Biochemist: The target is the hydroxyphenylacetyl-CoA thioesterase PaaI from Actinomycetota.

Target sequence: MYETDAAIHHLGIEILSVEEGLATVAMTVTNNMVNGHSVCHGGLVFTLADTAMAYASNSFGSMALAAGASIEFLRPAYSGQRIVATAMSPHVGRRTAYWDVTVTNPEGDTVAIFRGRTKVIDG

Starting minibinder: MKRYLTKAELKALGEERAKARAKEEGLDYSKMKYTFTYDPKTGYASYVAWNKDDDSFMVLLKAEQ

A model of the two together, with the target as the first chain:
Amino acid sequence: MYETDAAIHHLGIEILSVEEGLATVAMTVTNNMVNGHSVCHGGLVFTLADTAMAYASNSFGSMALAAGASIEFLRPAYSGQRIVATAMSPHVGRRTAYWDVTVTNPEGDTVAIFRGRTKVIDG
Amino acid sequence: MKRYLTKAELKALGEERAKARAKEEGLDYSKMKYTFTYDPKTGYASYVAWNKDDDSFMVLLKAEQ
Repeated sequence: MYETDAAIHHLGIEILSVEEGLATVAMTVTNNMVNGHSVCHGGLVFTLADTAMAYASNSFGSMALAAGASIEFLRPAYSGQRIVATAMSPHVGRRTAYWDVTVTNPEGDTVAIFRGRTKVIDG
Repeated sequence: MKRYLTKAELKALGEERAKARAKEEGLDYSKMKYTFTYDPKTGYASYVAWNKDDDSFMVLLKAEQ
């Protein structure tokens, strides 16, 4: 899964840990990731959080895909900062699971909160 | 004016909204279990409810009203 994920390789996303229903991933914000306000693009912060959910949800051995998500951006992330997303699940059902993902900066401050829903692919 | 809810008030609000959501979906809330999560650093919470038949939903909550 990691070796074939072109998106995480292009962004330099590191998989720090994966356990049953729990995943931690990181990336360092580069100058190629900032917007016109010198802040990491919110879509890239979303991508990091979504990656954490993807690894956590697939930790059960079944293929699960994102079915819905919301994000709140609480603090900017700047070039040079390593940001970490940690995904955990309040509930994992037979087909549907829900995910709480928190993105933090090196100071331990919350950059974003992400709430997601995944579905197991039948088939 | 805006009001900032406590953890206990958020959980109660989550339950109230979960009961309403269950009714809208034709589900019996009394047969559902739940998980309430709260982050005091951000003031955000979630209330997830589910039953034995794999029906489920998530209610998103914020302490600042």

Structural biologist: Every structure and binding effect here comes from calculation rather than measurement.

Biochemist: What does D54L, in the binder's third strand, do?

Structural biologist: It gives a far poorer predicted binder. Asp54 hydrogen-bonds to the backbone of target loop residues Arg94 and Arg95. Leucine's side chain cannot accept those bonds, which probably explains why no reliable binding arrangement emerges.

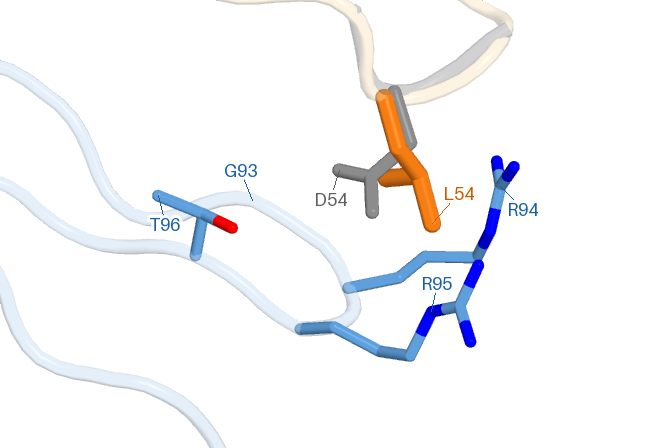
D54L laid onto the earlier pose by target Arg94 and Arg95, with the old side chain gray, the new one orange and target residues blue. Dashes in these pictures mark polar contacts in a single prediction; a bond that most other predictions lack is treated as absent in the text.

Biochemist: And F57T, further along that strand?

Structural biologist: The calculation strongly disfavors it. Phe57 only grazes target Tyr98, yet with threonine the complex becomes uncertain. So little contact doesn't explain the loss; the ring may support the binder's own fold.

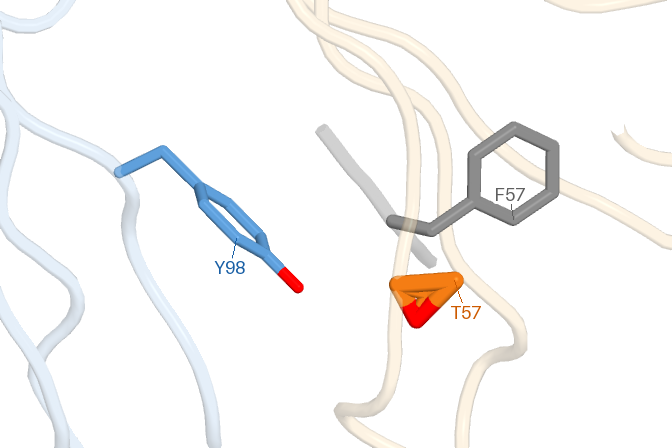
F57T beside target Tyr98.

Biochemist: What about M58T next door?

Structural biologist: That is also a much poorer predicted binder. Met58 rests against the ring of target Tyr98. Short, branched threonine may fail to reach it, and the binder cannot be placed with confidence.

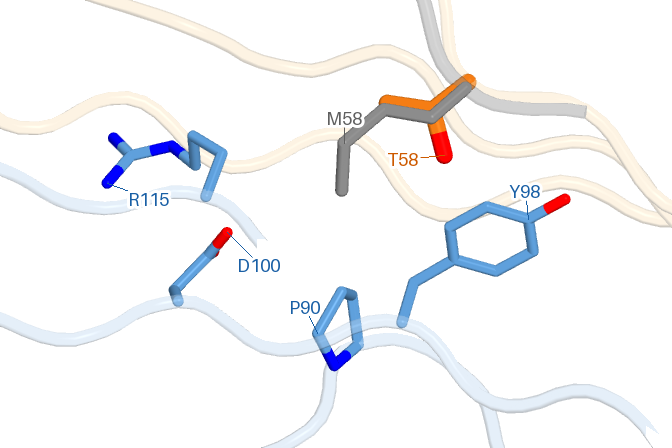
M58T laid onto the earlier pose near target Tyr98 and Arg115.

Biochemist: How do T37N, S56A and L60Q fare together?

Structural biologist: They are disfavored. In the first strand, Thr37 brushes target Pro90 and Asp100. In the third, Ser56 hydrogen-bonds to target Tyr98 through both backbone and side chain, and Leu60 leans on target Arg115. Alanine removes a hydroxyl and glutamine replaces a hydrophobic group, but the resulting pose is unreliable and no single edit can be blamed.

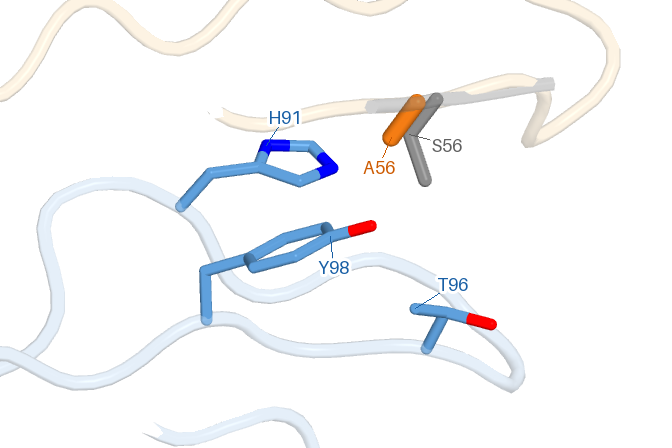
S56A near target His91, Thr96 and Tyr98.

Biochemist: Does K41R, in a binder loop, matter?

Structural biologist: The calculation is essentially indifferent. Lysine and arginine are both long and positive, and each just skims target Gly108. The starting sequence remains the working design.

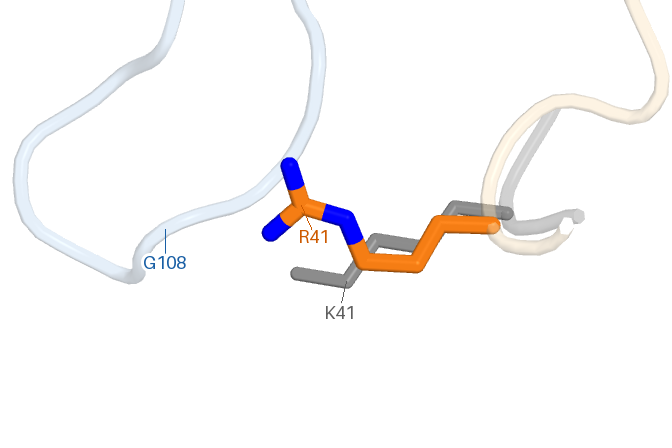
K41R beside target Gly108.

Biochemist: What happens with D39L, T42I and D53R combined?

Structural biologist: The candidate is heavily disfavored. Loop residue Thr42 sits against target Leu74 and Thr110, while Asp39 has no lasting target contact and Asp53 lightly touches target Arg94. Arginine there could repel that target arginine, but with no dependable pose and simultaneous edits, the cause stays open.

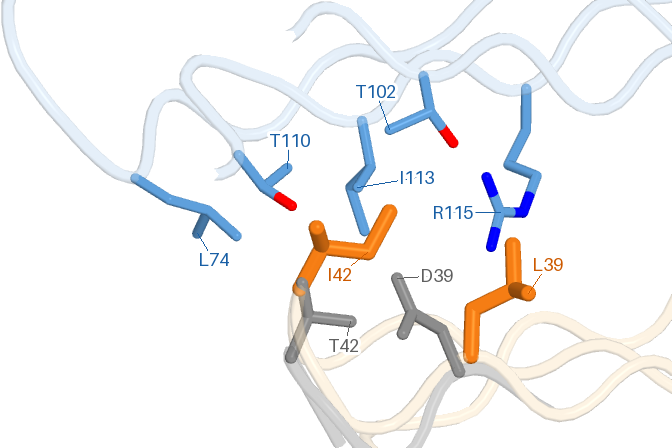
T42I and D39L laid onto the earlier pose near target Leu74, Thr110 and Ile113.

Biochemist: Back at binder position 58, what about M58W?

Structural biologist: It makes a far poorer predicted binder. Methionine's contact with target Tyr98 gives way to an uncertain complex. Since both threonine and tryptophan fare badly, I infer that the site suits a slender, flexible side chain.

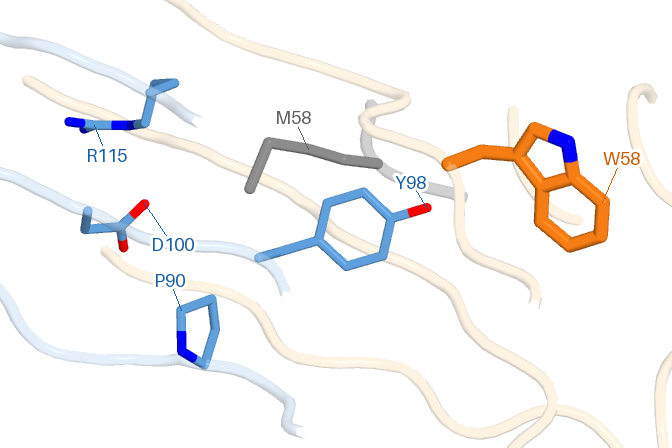
M58W laid onto the earlier pose near target Tyr98 and Arg115.

Biochemist: And K52D, in the loop before the binder's third strand?

Structural biologist: This one is favored and becomes the working design. Lys52 has no persistent target contact, whereas Asp52 hydrogen-bonds through its backbone to target Arg94. Binder Thr42 also gains contact with target Ile113. Reversing the charge may suit the target's arginine-rich loop, although no salt bridge appears.

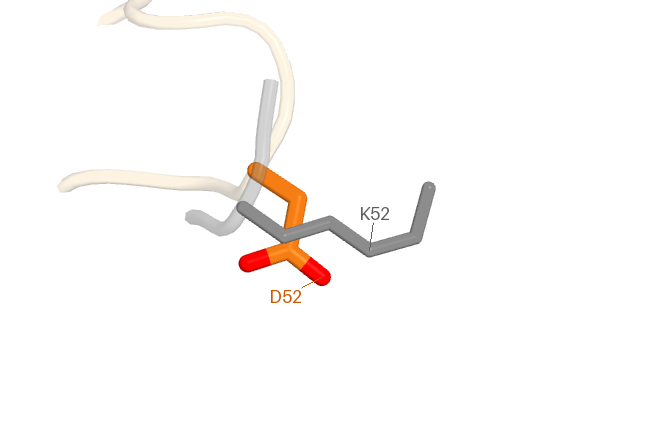
K52D, with no target residue close enough to be drawn.

Biochemist: On that design, how does D54W do?

Structural biologist: It is strongly disfavored, with no trustworthy placement. The bulky indole cannot reproduce aspartate's hydrogen bonds to the backbone of target Arg94 and Arg95. As with leucine, losing the small carboxylate is the likely cost.

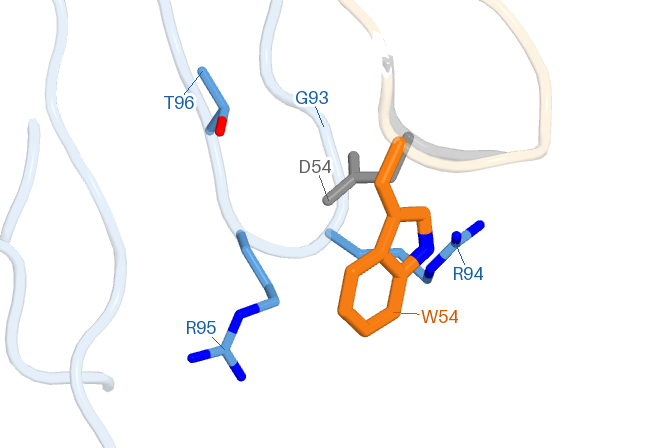
D54W laid onto the earlier pose by target Arg94 and Arg95.

Biochemist: What does F57V give?

Structural biologist: A much poorer predicted binder, again without a settled pose. Phenylalanine's slight contact with target Tyr98 cannot account for that. Valine is hydrophobic yet fares like threonine, so the ring's size or shape probably matters.

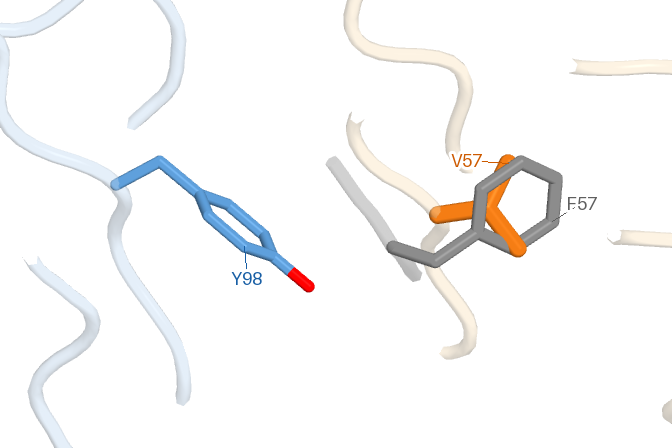
F57V beside target Tyr98.

Biochemist: How about L60E, in the same strand?

Structural biologist: It is a better predicted binder, so we carry it forward. Glutamate keeps leucine's contact with target Arg115 and adds a hydrogen bond to target Ser70, though binder Tyr44 loses touch with target Ile113. An acid plausibly suits a site bordered by a hydroxyl and a positive charge.

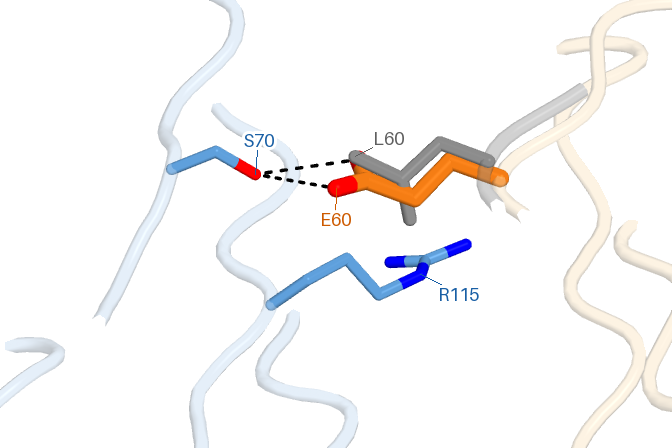
L60E with target Ser70 and Arg115.

Biochemist: What is the effect of S56V?

Structural biologist: The calculation disfavors it. Valine touches target His91, Thr96 and Tyr98, but serine's hydrogen bonds to Tyr98 disappear. Binder Thr35 also loses its bond to the backbone of target Pro90, and binder Val48 parts from His91 and Tyr98. The branched side chain may wedge the surfaces apart.

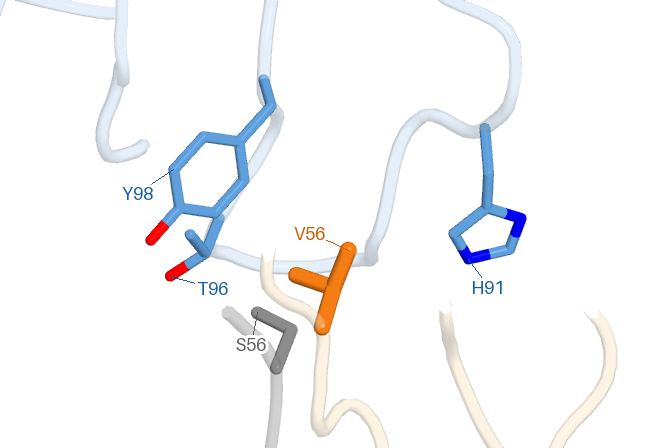
S56V among target His91, Thr96 and Tyr98.

Biochemist: And K7E, in the binder's first helix?

Structural biologist: Predicted binding is about the same, and the working design stands. Neither residue makes steady contact with the target, which is probably why this charge reversal goes unnoticed.

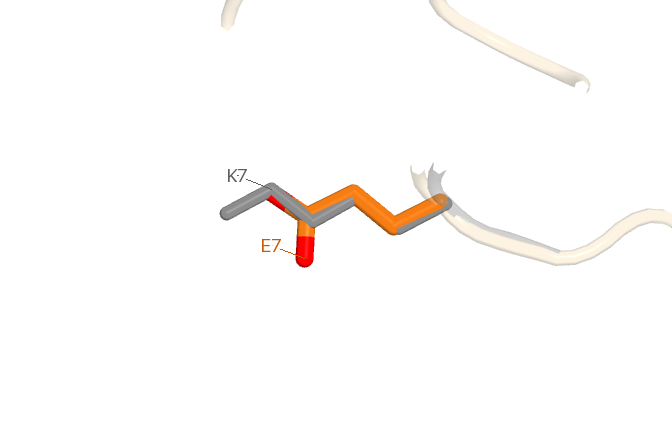
K7E, with no target residue near enough to be drawn.

Biochemist: Suppose K7E comes with W50Y and S56G.

Structural biologist: That candidate is favored, and all three edits enter the working design. Glu7 stays off the interface. In the second strand, Tyr50 keeps tryptophan's contact with target His91. Gly56 gives up serine's side-chain contacts but retains the backbone hydrogen bond to target Tyr98.

Elsewhere, binder Asp54 gains contact with target Arg95 and a bond to the backbone of target Thr96. Binder Tyr44 regains target Ile113, while binder Val48 loses His91. Smaller residues may let the strands settle closer. K7E alone is neutral, but the other two edits cannot be separated.

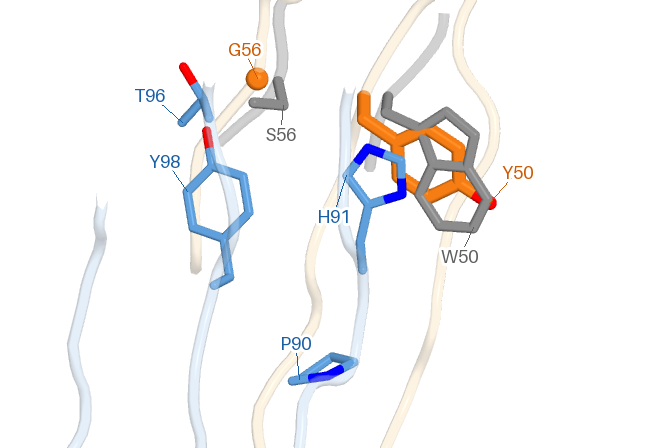
S56G and W50Y near target His91, Thr96 and Tyr98.

Biochemist: What comes of D54N?

Structural biologist: It is a far poorer predicted binder, with no convincing pose. Asp54 now bonds to the backbone of target Arg94, Arg95 and Thr96, and to the Thr96 side chain. Asparagine is similar in size but neutral, with a donor replacing an acceptor oxygen. That suggests the loop needs the carboxylate itself.

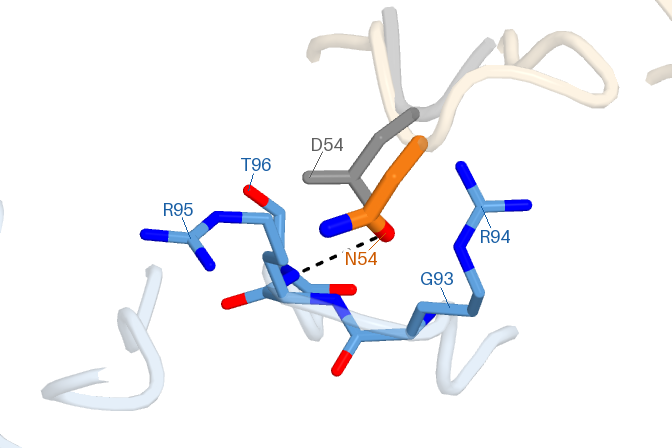
D54N by target Arg94, Arg95 and Thr96.

Biochemist: And S46T, in the binder's second strand?

Structural biologist: It is neither favored nor disfavored, so serine stays. Threonine keeps the hydrogen bond to target Asp100 and adds one to target Arg115, while binder Lys41 bonds to the backbone of target Gly108. The contacts don't explain why these additions bring no predicted gain.

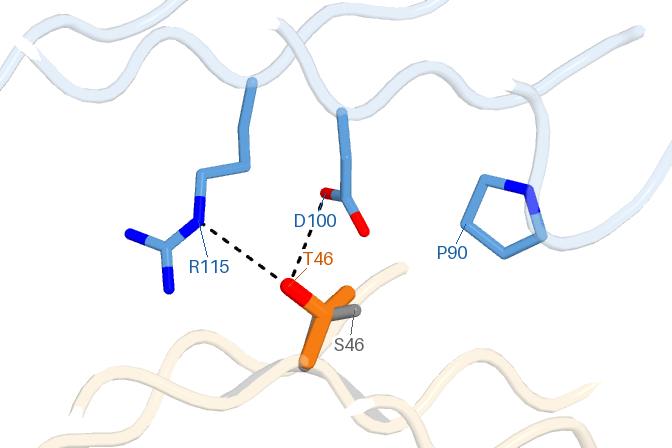
S46T near target Asp100 and Arg115.

Biochemist: How does T35K, in the first strand, compare?

Structural biologist: It is a poorer predicted binder. Lysine still lies against target Pro90 but loses threonine's hydrogen bond to that residue's backbone, and binder Thr42 slips off target Ile113. A short side chain with a hydroxyl seems better matched here.

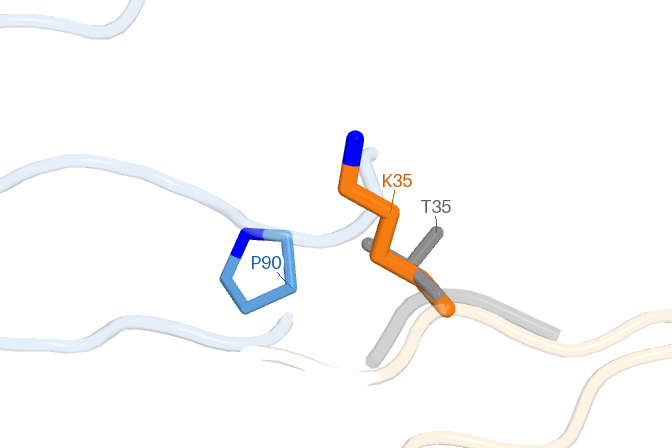
T35K beside target Pro90.

Biochemist: What about T37I, A45I and E60S together?

Structural biologist: The combination is disfavored. Ile37 trades threonine's hydrogen bond to target Asp100 for contact with target Met88 and Pro90. In the second strand, Ile45 loses alanine's backbone bond to target Arg115. Ser60 lacks glutamate's bond to target Ser70 and the salt bridge it now makes with Arg115. Both new residues only graze that arginine, although binder Ser46 gains a bond to it. The polar losses probably outweigh the gains, but I can't apportion them.

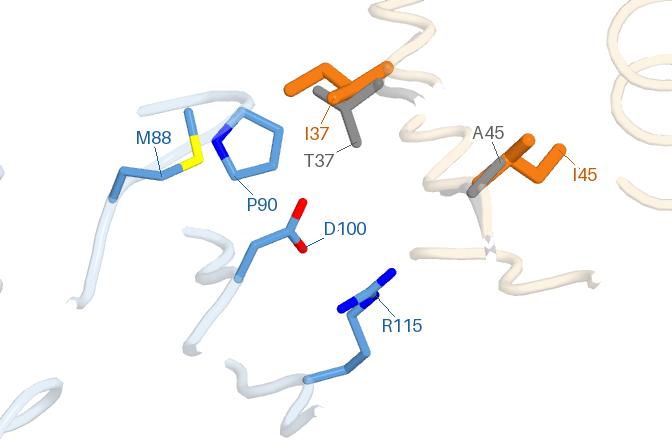
T37I and A45I near target Met88, Pro90, Asp100 and Arg115.

Biochemist: And D54E?

Structural biologist: It gives a poorer predicted binder, though the drop is smaller than with leucine, tryptophan or asparagine. Glutamate keeps the bonds to the backbone of target Arg94, Arg95 and Thr96 and adds contact with Gly93 and Arg94, but loses the bond to the Thr96 side chain. The charge apparently preserves the pose, while the extra length fits less well.

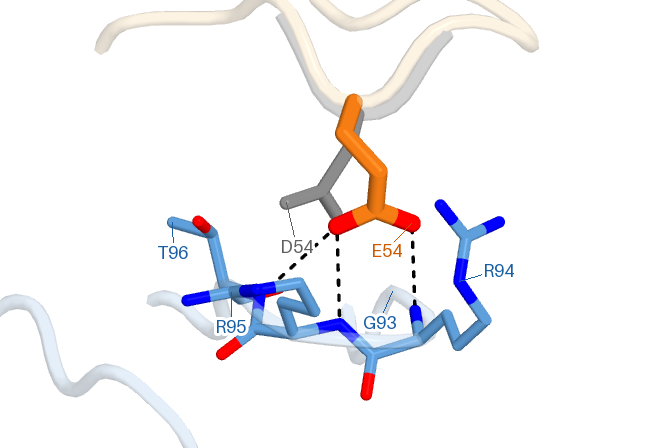
D54E by target Gly93, Arg94, Arg95 and Thr96.

Biochemist: Which design comes out best overall?

Structural biologist: The working design carrying K7E, W50Y, K52D, S56G and L60E. It is a far better predicted binder than the start, with a confidently modelled interface.

Final sequence: MKRYLTEAELKALGEERAKARAKEEGLDYSKMKYTFTYDPKTGYASYVAYNDDDDGFMVELKAEQ

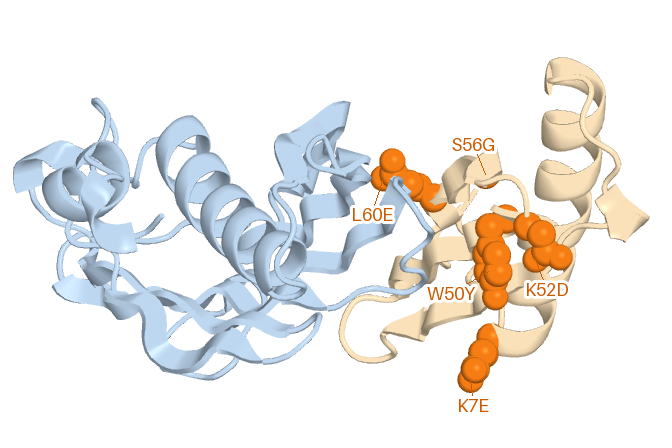
The final complex, with the target pale blue, the binder pale orange and side chains that differ from the start as orange spheres.

Biochemist: So what does this target want from a binder?

Structural biologist: The predictions favor acids at two sites: binder Asp54 against the target loop around Arg94 and Arg95, and binder Glu60 between target Ser70 and Arg115. Aspartate is also preferred to lysine at binder position 52.

At target Tyr98, they favor backbone hydrogen bonds from binder Gly56 and Phe57, with flexible Met58 alongside. Small hydroxyl residues supply further bonds: binder Thr35 to the backbone of target Pro90, and Thr37 and Ser46 to target Asp100. Binder Ala45 holds target Arg115 through its backbone. Binder Thr42 and Tyr44 cover target Leu74 and Ile113, Val48 covers Pro90 and Tyr98, and Tyr50 meets His91, though these packing residues are not varied singly.

On the binder, the calculations argue against replacing Asp54, even conservatively, and against valine at 56, small branched residues at 57, threonine or tryptophan at 58, and lysine at 35.